# Design review: a nanobody against UPF0102 protein UZ05_CHB002000776

This site asks a binder to cover hydrophobic side chains while accommodating nearby acidic residues and exposed backbone. The target is UPF0102 protein UZ05_CHB002000776, from the Bacteroidota/Chlorobiota group, and the binder is a 117-residue nanobody. Nothing here has been assayed: structures and outcomes alike are computed.

Target: MNLGKRGEEIARKYFEELGFELAAENYRFERAETDLIVKDDSKKLIVFVEVKTRRNKKYGEPEESISEKKVQQLIKSAQGFVMMNPQYEDYEKRFDVASIMITGGKEELRHLENVI

Starting nanobody: EVQLVESGGGLVQPGGSLRLSCVGSGRGNEFPFQGWYRQAPGQEPEFLARINRGGRTNYADSVKGRFTISRDLAKSTVYLQMDYLKPEDTAVYYCNAIDTTYLGFAWGQGTQVTVSS

Backbone model:
């Protein structure tokens, strides 16, 4: 299992442990992609998650900025997802980052909410 | 639906400063994701700055160091402080936000900024 796929698996389990249900993985709409989509129907909430996985922590690693291009891609894929799944039209949409560090078999996840 | 109203534009001399405001209203009082763009005649809109829901800011290279985006959550207002203005900054300035329920963009009507001697 490559590093990126391992990170996505870790993120999926993390959100499931928080009580979210999986809605989609590696969702793509018109060349725009979202790594992980989870939902909580009781809150009428869908979360679009960008998963970032690394092996090495150098310095000051808490901040996960997203380029304007990636912002537009996440929004586009989210629009596509809702278009194809109209039952979620009135859900709140949230965009998060899951940053995962894998070092020597240890896994650390940092969850950043509302990055858009 | 989020509704946006820009203000604060006007005529200023080169080297001067202006502070633009973007007031959000409409459905919900959540602080909307907001950015600033500008458009000069005959050109495509240019991204300038964004402040996300978590408070992080991003700037276009063309304005970094001169423009500062900020917000006042209690007033549902986002600001663009523009310093060291140049004639090239002359444009109509727009704010936008995304409706996080329906994923539609809301745009203001724009405010004219003219930098001229």
């Amino acid at each position: 299992m490559n590093l990126g796929k391992r990170g996505e698996e870790i993120a999926r389990k993390y959100f499931e442990e928080l009580g979210f249900e999986l809605a989609a993985e590696n969702y793509r709409f018109e060349r725009a992609e979202t790594d992980l989509i989870v939902k909580d129907d009781s809150k009428k909430l869908i979360v679009f998650v960008e998963v970032k996985t690394r092996r090495n922590k150098k310095y000051g690693e808490p901040e996960e900025s997203i380029s304007e291009k990636k912002v537009q891609q996440l929004i586009k894929s989210a629009q596509g997802f809702v278009m194809m799944n109209p039952q979620y039209e009135d859900y709140e949409k949230r965009f998060d980052v899951a940053s995962i560090m894998i070092t020597g078999g240890k896994e650390e996840l940092r969850h950043l909410e509302n990055v858009i | 639906e989020v509704q946006l109203v820009e203000s604060g534009g006007g005529l200023v001399q080169p080297g001067g400063s202006l502070r633009l405001s973007c007031v959000g209203s409409g459905r919900g009082n959540e602080f909307p994701f907001q950015g600033w763009y500008r458009q000069a005649p005959g050109q495509e809109p240019e991204f300038l700055a964004r402040i996300n829901r978590g408070g992080r800011t991003n700037y276009a290279d063309s304005v970094k160091g001169r423009f500062t985006i900020s917000r006042d959550l209690a007033k549902s207002t986002v600001y663009l402080q523009m310093d060291y203005l140049k004639p090239e900054d002359t444009a109509v300035y727009y704010c936008n936000a995304i409706d996080t329920t329906y994923l539609g963009f809301a745009w203001g009507q724009g405010t004219q900024v003219t930098v001229s001697s």

Numbering is sequential along each chain, not by an antibody scheme. Each step mutates the reference, the best design so far.

Step 1. The Leu103→Ile mutant should bind far less avidly than the reference. In CDR3, Leu103 rests against target Ala78, Gln79, Lys93 and Phe95, between helix and strand. Its isomer yields no reliable pose, suggesting that shape matters here as well as hydrophobicity.

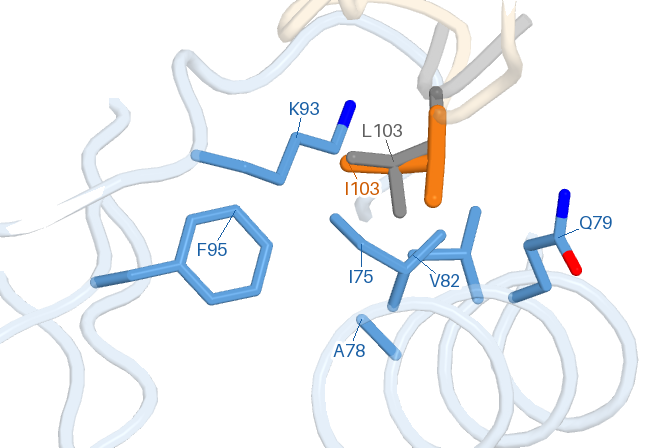
Leu103→Ile near target Ala78, Gln79 and Phe95, with the old side chain gray, the new orange and target residues blue. These views use one predicted model apiece and draw its polar contacts as dashes; the text counts only contacts that most of the models share.

Step 2. The Tyr102→Arg + Leu103→Trp variant probably binds much less strongly. Tyr102, also in CDR3, normally lies against target Glu89. Tryptophan may be too bulky for leucine's place, but the variant cannot be positioned confidently and neither mutation is isolated.

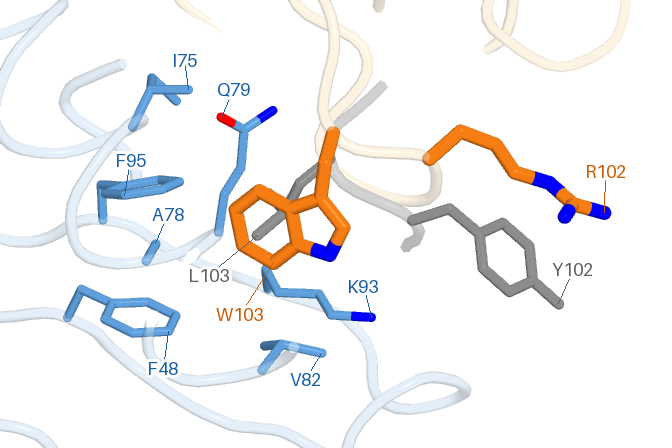
Tyr102→Arg + Leu103→Trp near target Phe48, Val82 and Phe95.

Step 3. With Pro32→Leu + Gly54→Asn, binding should strengthen, and both mutations enter the reference. In CDR1, Leu32 reaches target Phe95 and Ile116, where proline has no steady contact. In CDR2, Asn54 trades glycine's backbone hydrogen bond to target Asn114 for packing. Binder Phe33 also gains target Ile75, while binder Asn52 loses target Val115. Wider hydrophobic coverage may explain the pair's advantage.

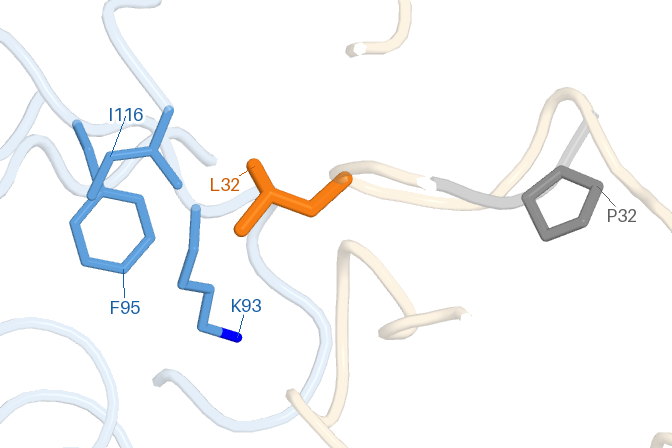
Pro32→Leu near target Phe95 and Ile116, with the old binder laid onto the new pose.

Step 4. After Arg56→Leu, predicted affinity holds, and the reference stands. Arginine in CDR2 leans on target Val115, which leucine only grazes, so this contact appears to contribute little.

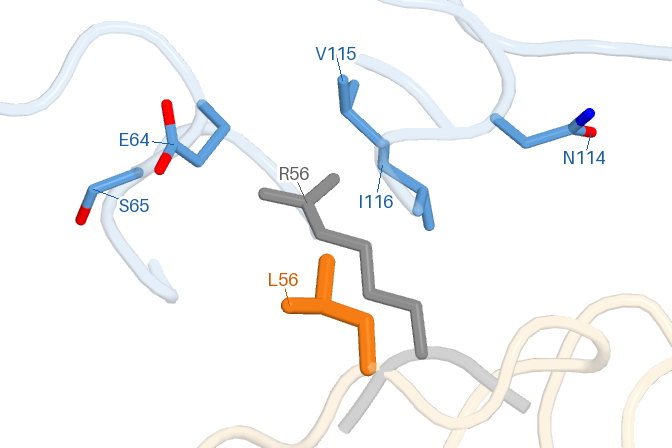
Arg56→Leu near target Asn114 and Val115.

Step 5. Phe105→Ala weakens modelled binding. Removing this CDR3 ring removes its contact with target Ile75, and alanine merely brushes target Gln79. Binder Ile98 also loses Ile75, so poorer coverage of the helix is a plausible cause.

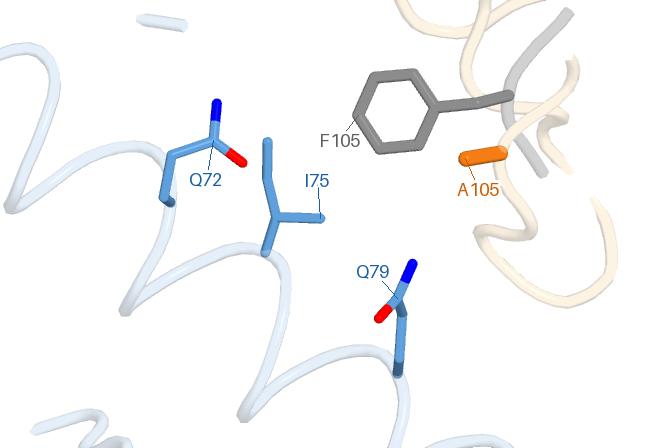
Phe105→Ala near target Ile75 and Gln79.

Step 6. For Arg50→Tyr, predicted affinity is sharply down. Arg50 in CDR2 forms a salt bridge with target Glu68 and lies against target Val71. Neutral tyrosine cannot replace that charge pair, which may be why no dependable complex emerges.

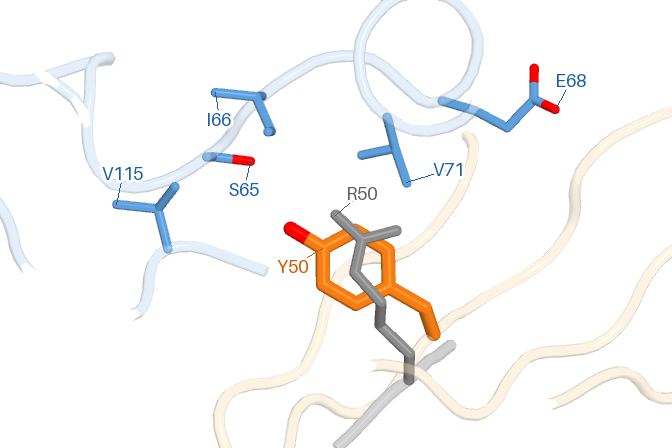
Arg50→Tyr near target Glu68 and Val71.

Step 7. The Arg53→Tyr + Phe105→Leu mutant should bind far less avidly than the reference. It gives up a CDR2 salt bridge to target Glu92 and shrinks the side chain covering target Ile75. The pose is uncertain, and either change could be responsible.

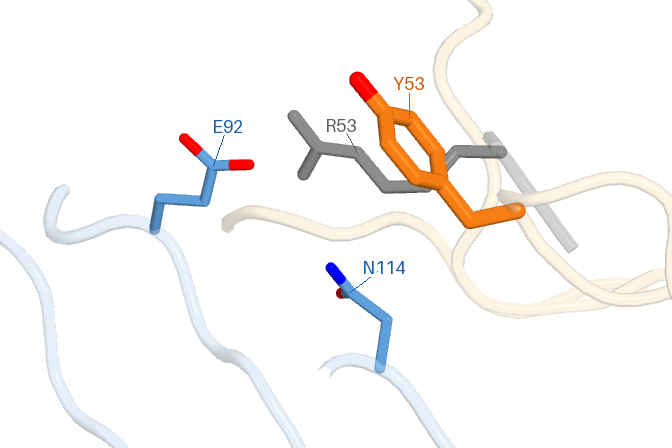
Arg53→Tyr near target Glu92 and Asn114.

Step 8. The Arg50→Tyr + Thr101→Asn variant probably binds much less strongly. Thr101 in CDR3 normally touches target Asp90 and bonds through its backbone to target Lys93. No credible pose remains, but Arg50→Tyr does that alone, so little is learned about asparagine.

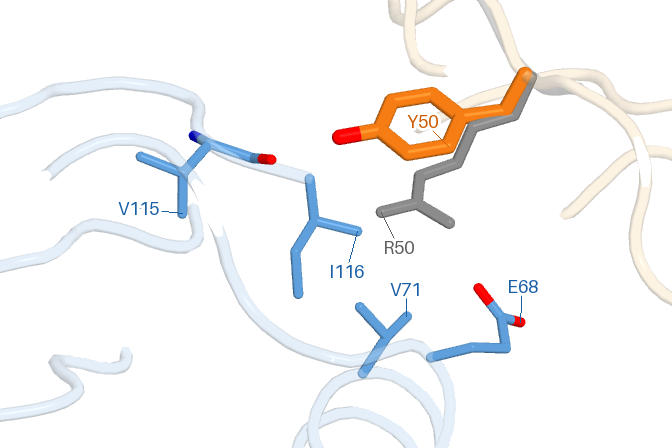
Arg50→Tyr near target Glu68 and Val71, with the variant laid onto the earlier pose.

Step 9. When Thr100→Ser is applied, binding should strengthen, and serine is carried forward. This CDR3 residue keeps its backbone pairing with target Lys93 and adds a hydrogen bond to target Glu92, while binder Arg53 gains one to the Lys93 backbone. Threonine bonds to Glu92 in the starting design, so dropping its methyl may simply make that geometry easier to reach.

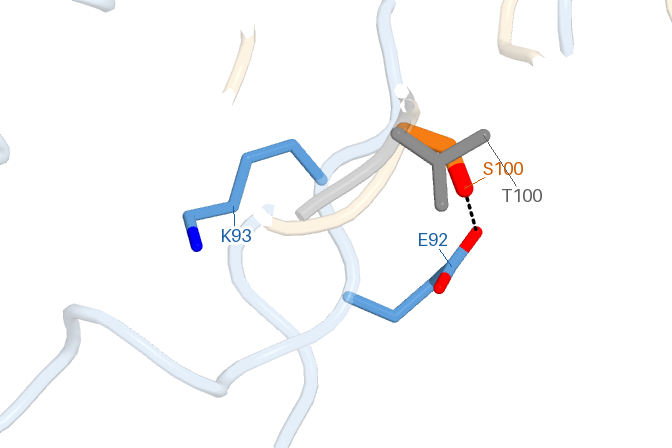
Thr100→Ser near target Glu92 and Lys93.

Step 10. As a result of Ile98→Leu, predicted affinity increases, and the variant becomes the reference. Both isomers contact target Ile75 from CDR3, and binder Leu32 and Arg53 actually lose contacts. Leucine may fit the helix more comfortably, but the contacts do not explain the gain.

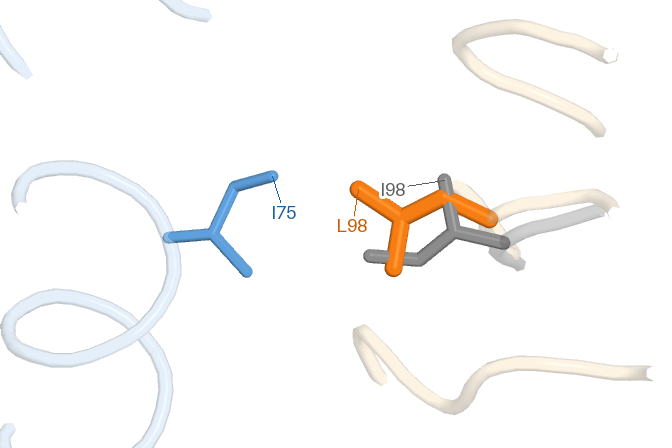
Ile98→Leu near target Ile75.

Step 11. Asn52→Gly + Leu103→Phe greatly weakens modelled binding. Glycine in CDR2 forfeits a hydrogen bond to the target's Asn114 backbone and contact with its Ile116. Phenylalanine adds target Phe48, Val82 and Phe95, yet binder Ser100 loses its bonds to target Glu92 and Lys93. The ring may displace CDR3, though its effect cannot be separated from glycine's.

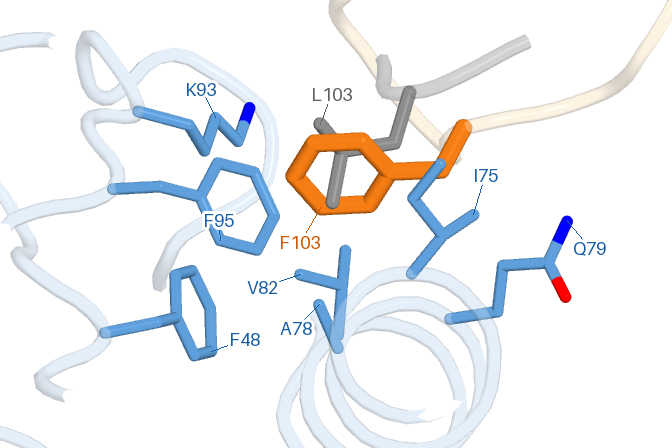
Leu103→Phe near target Phe48, Val82 and Phe95.

Step 12. For Gly28→Thr, predicted affinity is essentially flat, and glycine stays. Neither residue engages the target steadily from this CDR1 position, consistent with a peripheral role.

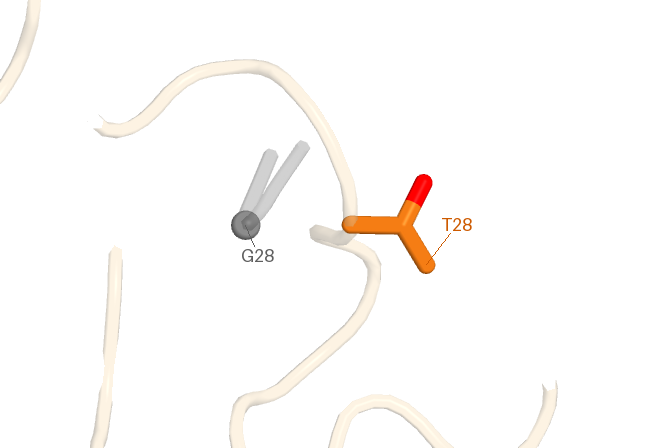
Gly28→Thr, with the old binder laid onto the new pose and no target residue close enough to draw.

Step 13. The Phe105→Thr mutant should bind far less avidly than the reference. Like alanine, threonine leaves target Ile75 and only skims target Gln79. A small polar side chain seems a poor cover for this hydrophobic spot, and new contacts from binder Arg53 and Arg56 do not compensate.

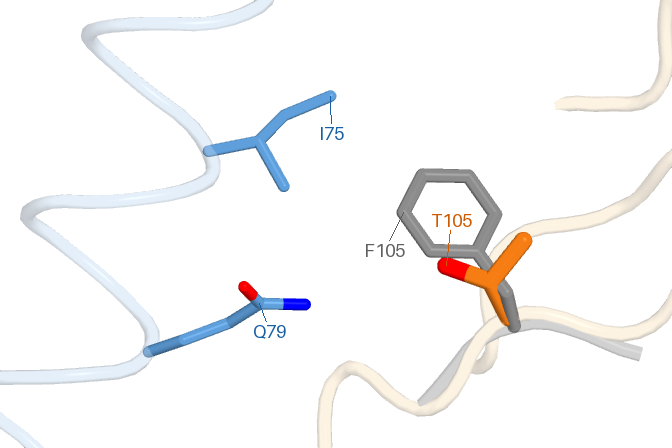
Phe105→Thr near target Ile75 and Gln79.

Step 14. The Phe33→Trp + Asn54→Glu variant probably binds much less strongly. Tryptophan retains CDR1's contacts with target Ile75 and Ile116, and glutamate gains a hydrogen bond to target Asn114. However, binder Ser100 loses its bond to target Glu92, and its backbone pairing with target Lys93 gives way to a different bond. Extra bulk or negative charge near an acidic surface could be responsible.

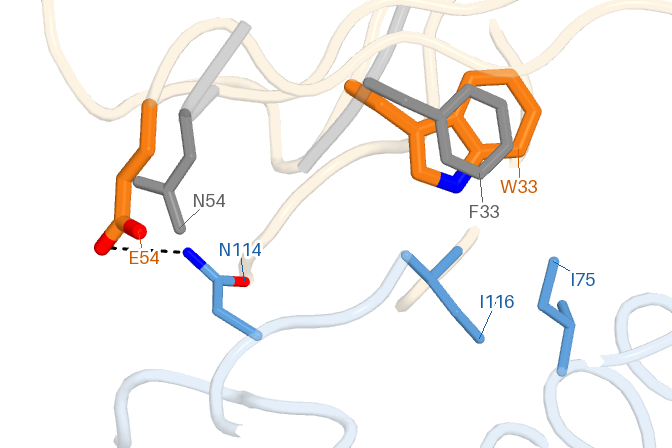
Phe33→Trp + Asn54→Glu near target Ile75, Asn114 and Ile116.

Step 15. With Thr101→Arg + Phe105→Pro, binding should persist about unchanged, and neither is kept. Arginine extends threonine's contact with target Asp90 to target Tyr91 and Glu92, while proline loses target Ile75. Arginine beside acidic residues may offset that loss, or proline may suit the loop better than alanine or threonine.

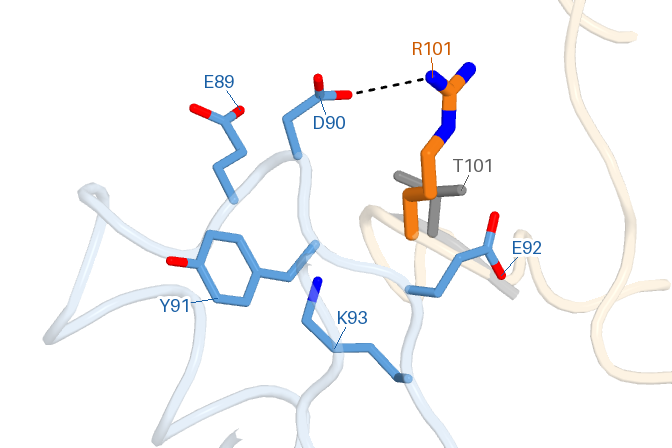
Thr101→Arg near target Asp90, Tyr91 and Glu92.

Step 16. As a result of Glu30→Asn + Asn52→Gln, predicted affinity decreases. Asn30 in CDR1 just reaches target Glu92, where glutamate has no steady contact. Gln52 extends hydrogen bonding from the target's Asn114 backbone to that of Val115 and Ile116. These added contacts leave the decline unexplained.

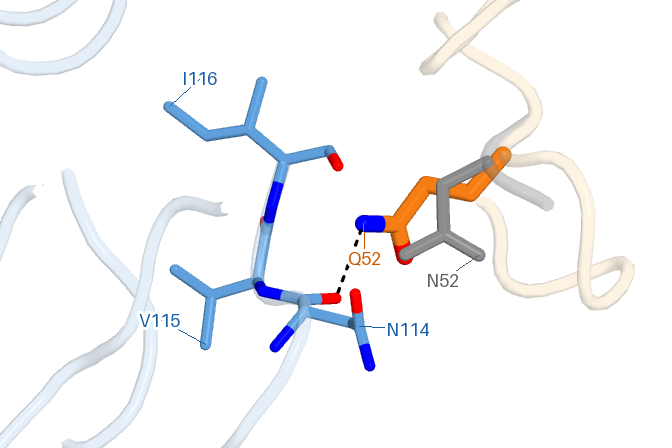
Asn52→Gln near target Asn114, Val115 and Ile116.

Step 17. Asn29→Asp + Tyr102→Gln strengthens modelled binding, and both join the reference. CDR1 position 29 has no steady contact before or after, and glutamine replaces tyrosine's packing against target Glu89 with glancing contact there and at target Val82. Binder Thr101 gains target Tyr91 and Glu92, and binder Arg56 regains target Val115, so the benefit may come indirectly from loop placement.

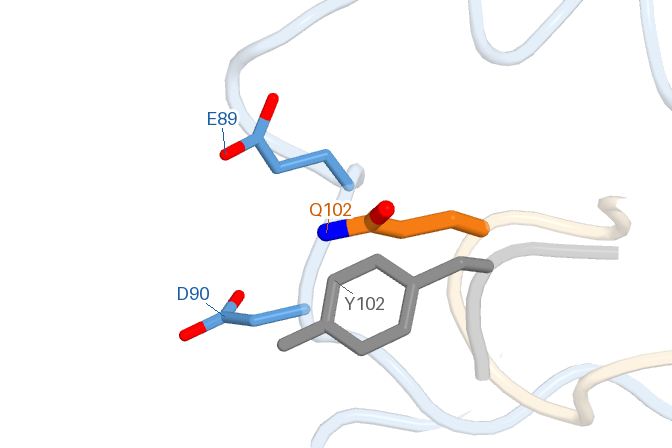
Tyr102→Gln near target Glu89 and Asp90.

Step 18. For Thr101→Asn + Leu103→Tyr, predicted affinity is sharply down. The pair alters both the contact along target Asp90 to Glu92 and the leucine seated by target Ala78, leaving no trustworthy pose. Intolerance of a ring at binder position 103 would fit earlier steps, but asparagine may contribute.

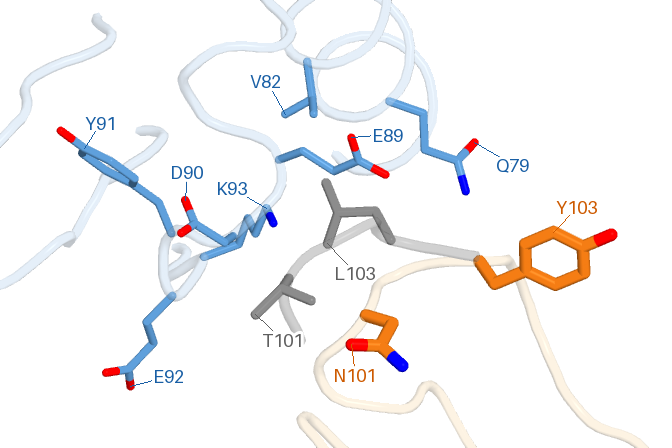
Thr101→Asn + Leu103→Tyr near target Gln79, Asp90 and Lys93.

The best design is the reference from step 17, carrying Asn29→Asp + Pro32→Leu + Gly54→Asn + Ile98→Leu + Thr100→Ser + Tyr102→Gln. It is predicted to bind far better than the start, with a confidently modelled interface.

Final nanobody: EVQLVESGGGLVQPGGSLRLSCVGSGRGDEFLFQGWYRQAPGQEPEFLARINRNGRTNYADSVKGRFTISRDLAKSTVYLQMDYLKPEDTAVYYCNALDSTQLGFAWGQGTQVTVSS

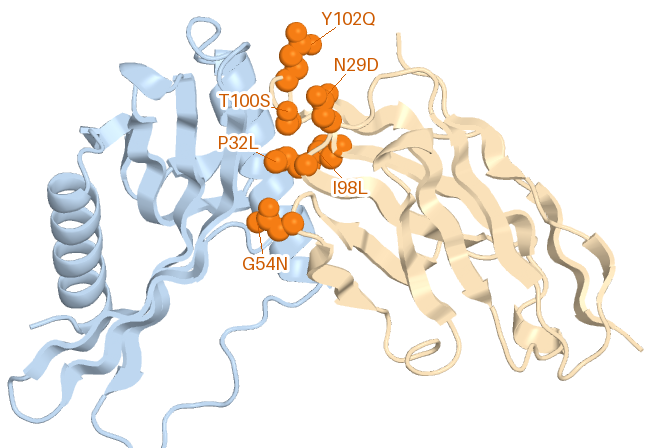
The final complex, with the target pale blue, the binder pale orange and side chains that differ from the start as orange spheres.

The predictions favor a closely fitted hydrophobic center: binder Leu103 against target Ala78, Gln79 and Lys93, binder Phe33, Leu98 and Phe105 around target Ile75, and binder Leu32 on target Phe95. Around it, they favor binder Arg50 and Arg53 paired with target Glu68 and Glu92, respectively. A small hydroxyl side chain suits binder position 100, which bonds to target Glu92 and the Lys93 backbone, and binder Asn52 meets the backbone of target Asn114. Single mutations support the choices at binder positions 50, 98, 100, 103 and 105, while the rest depend on paired changes.

The predictions disfavor isoleucine at 103, alanine or threonine at 105, and tyrosine at 50. With less certainty, they also disfavor rings at 103, tyrosine at 53, and changes that disturb Ser100's backbone pairing. Added contacts alone are a poor guide to predicted affinity at this site.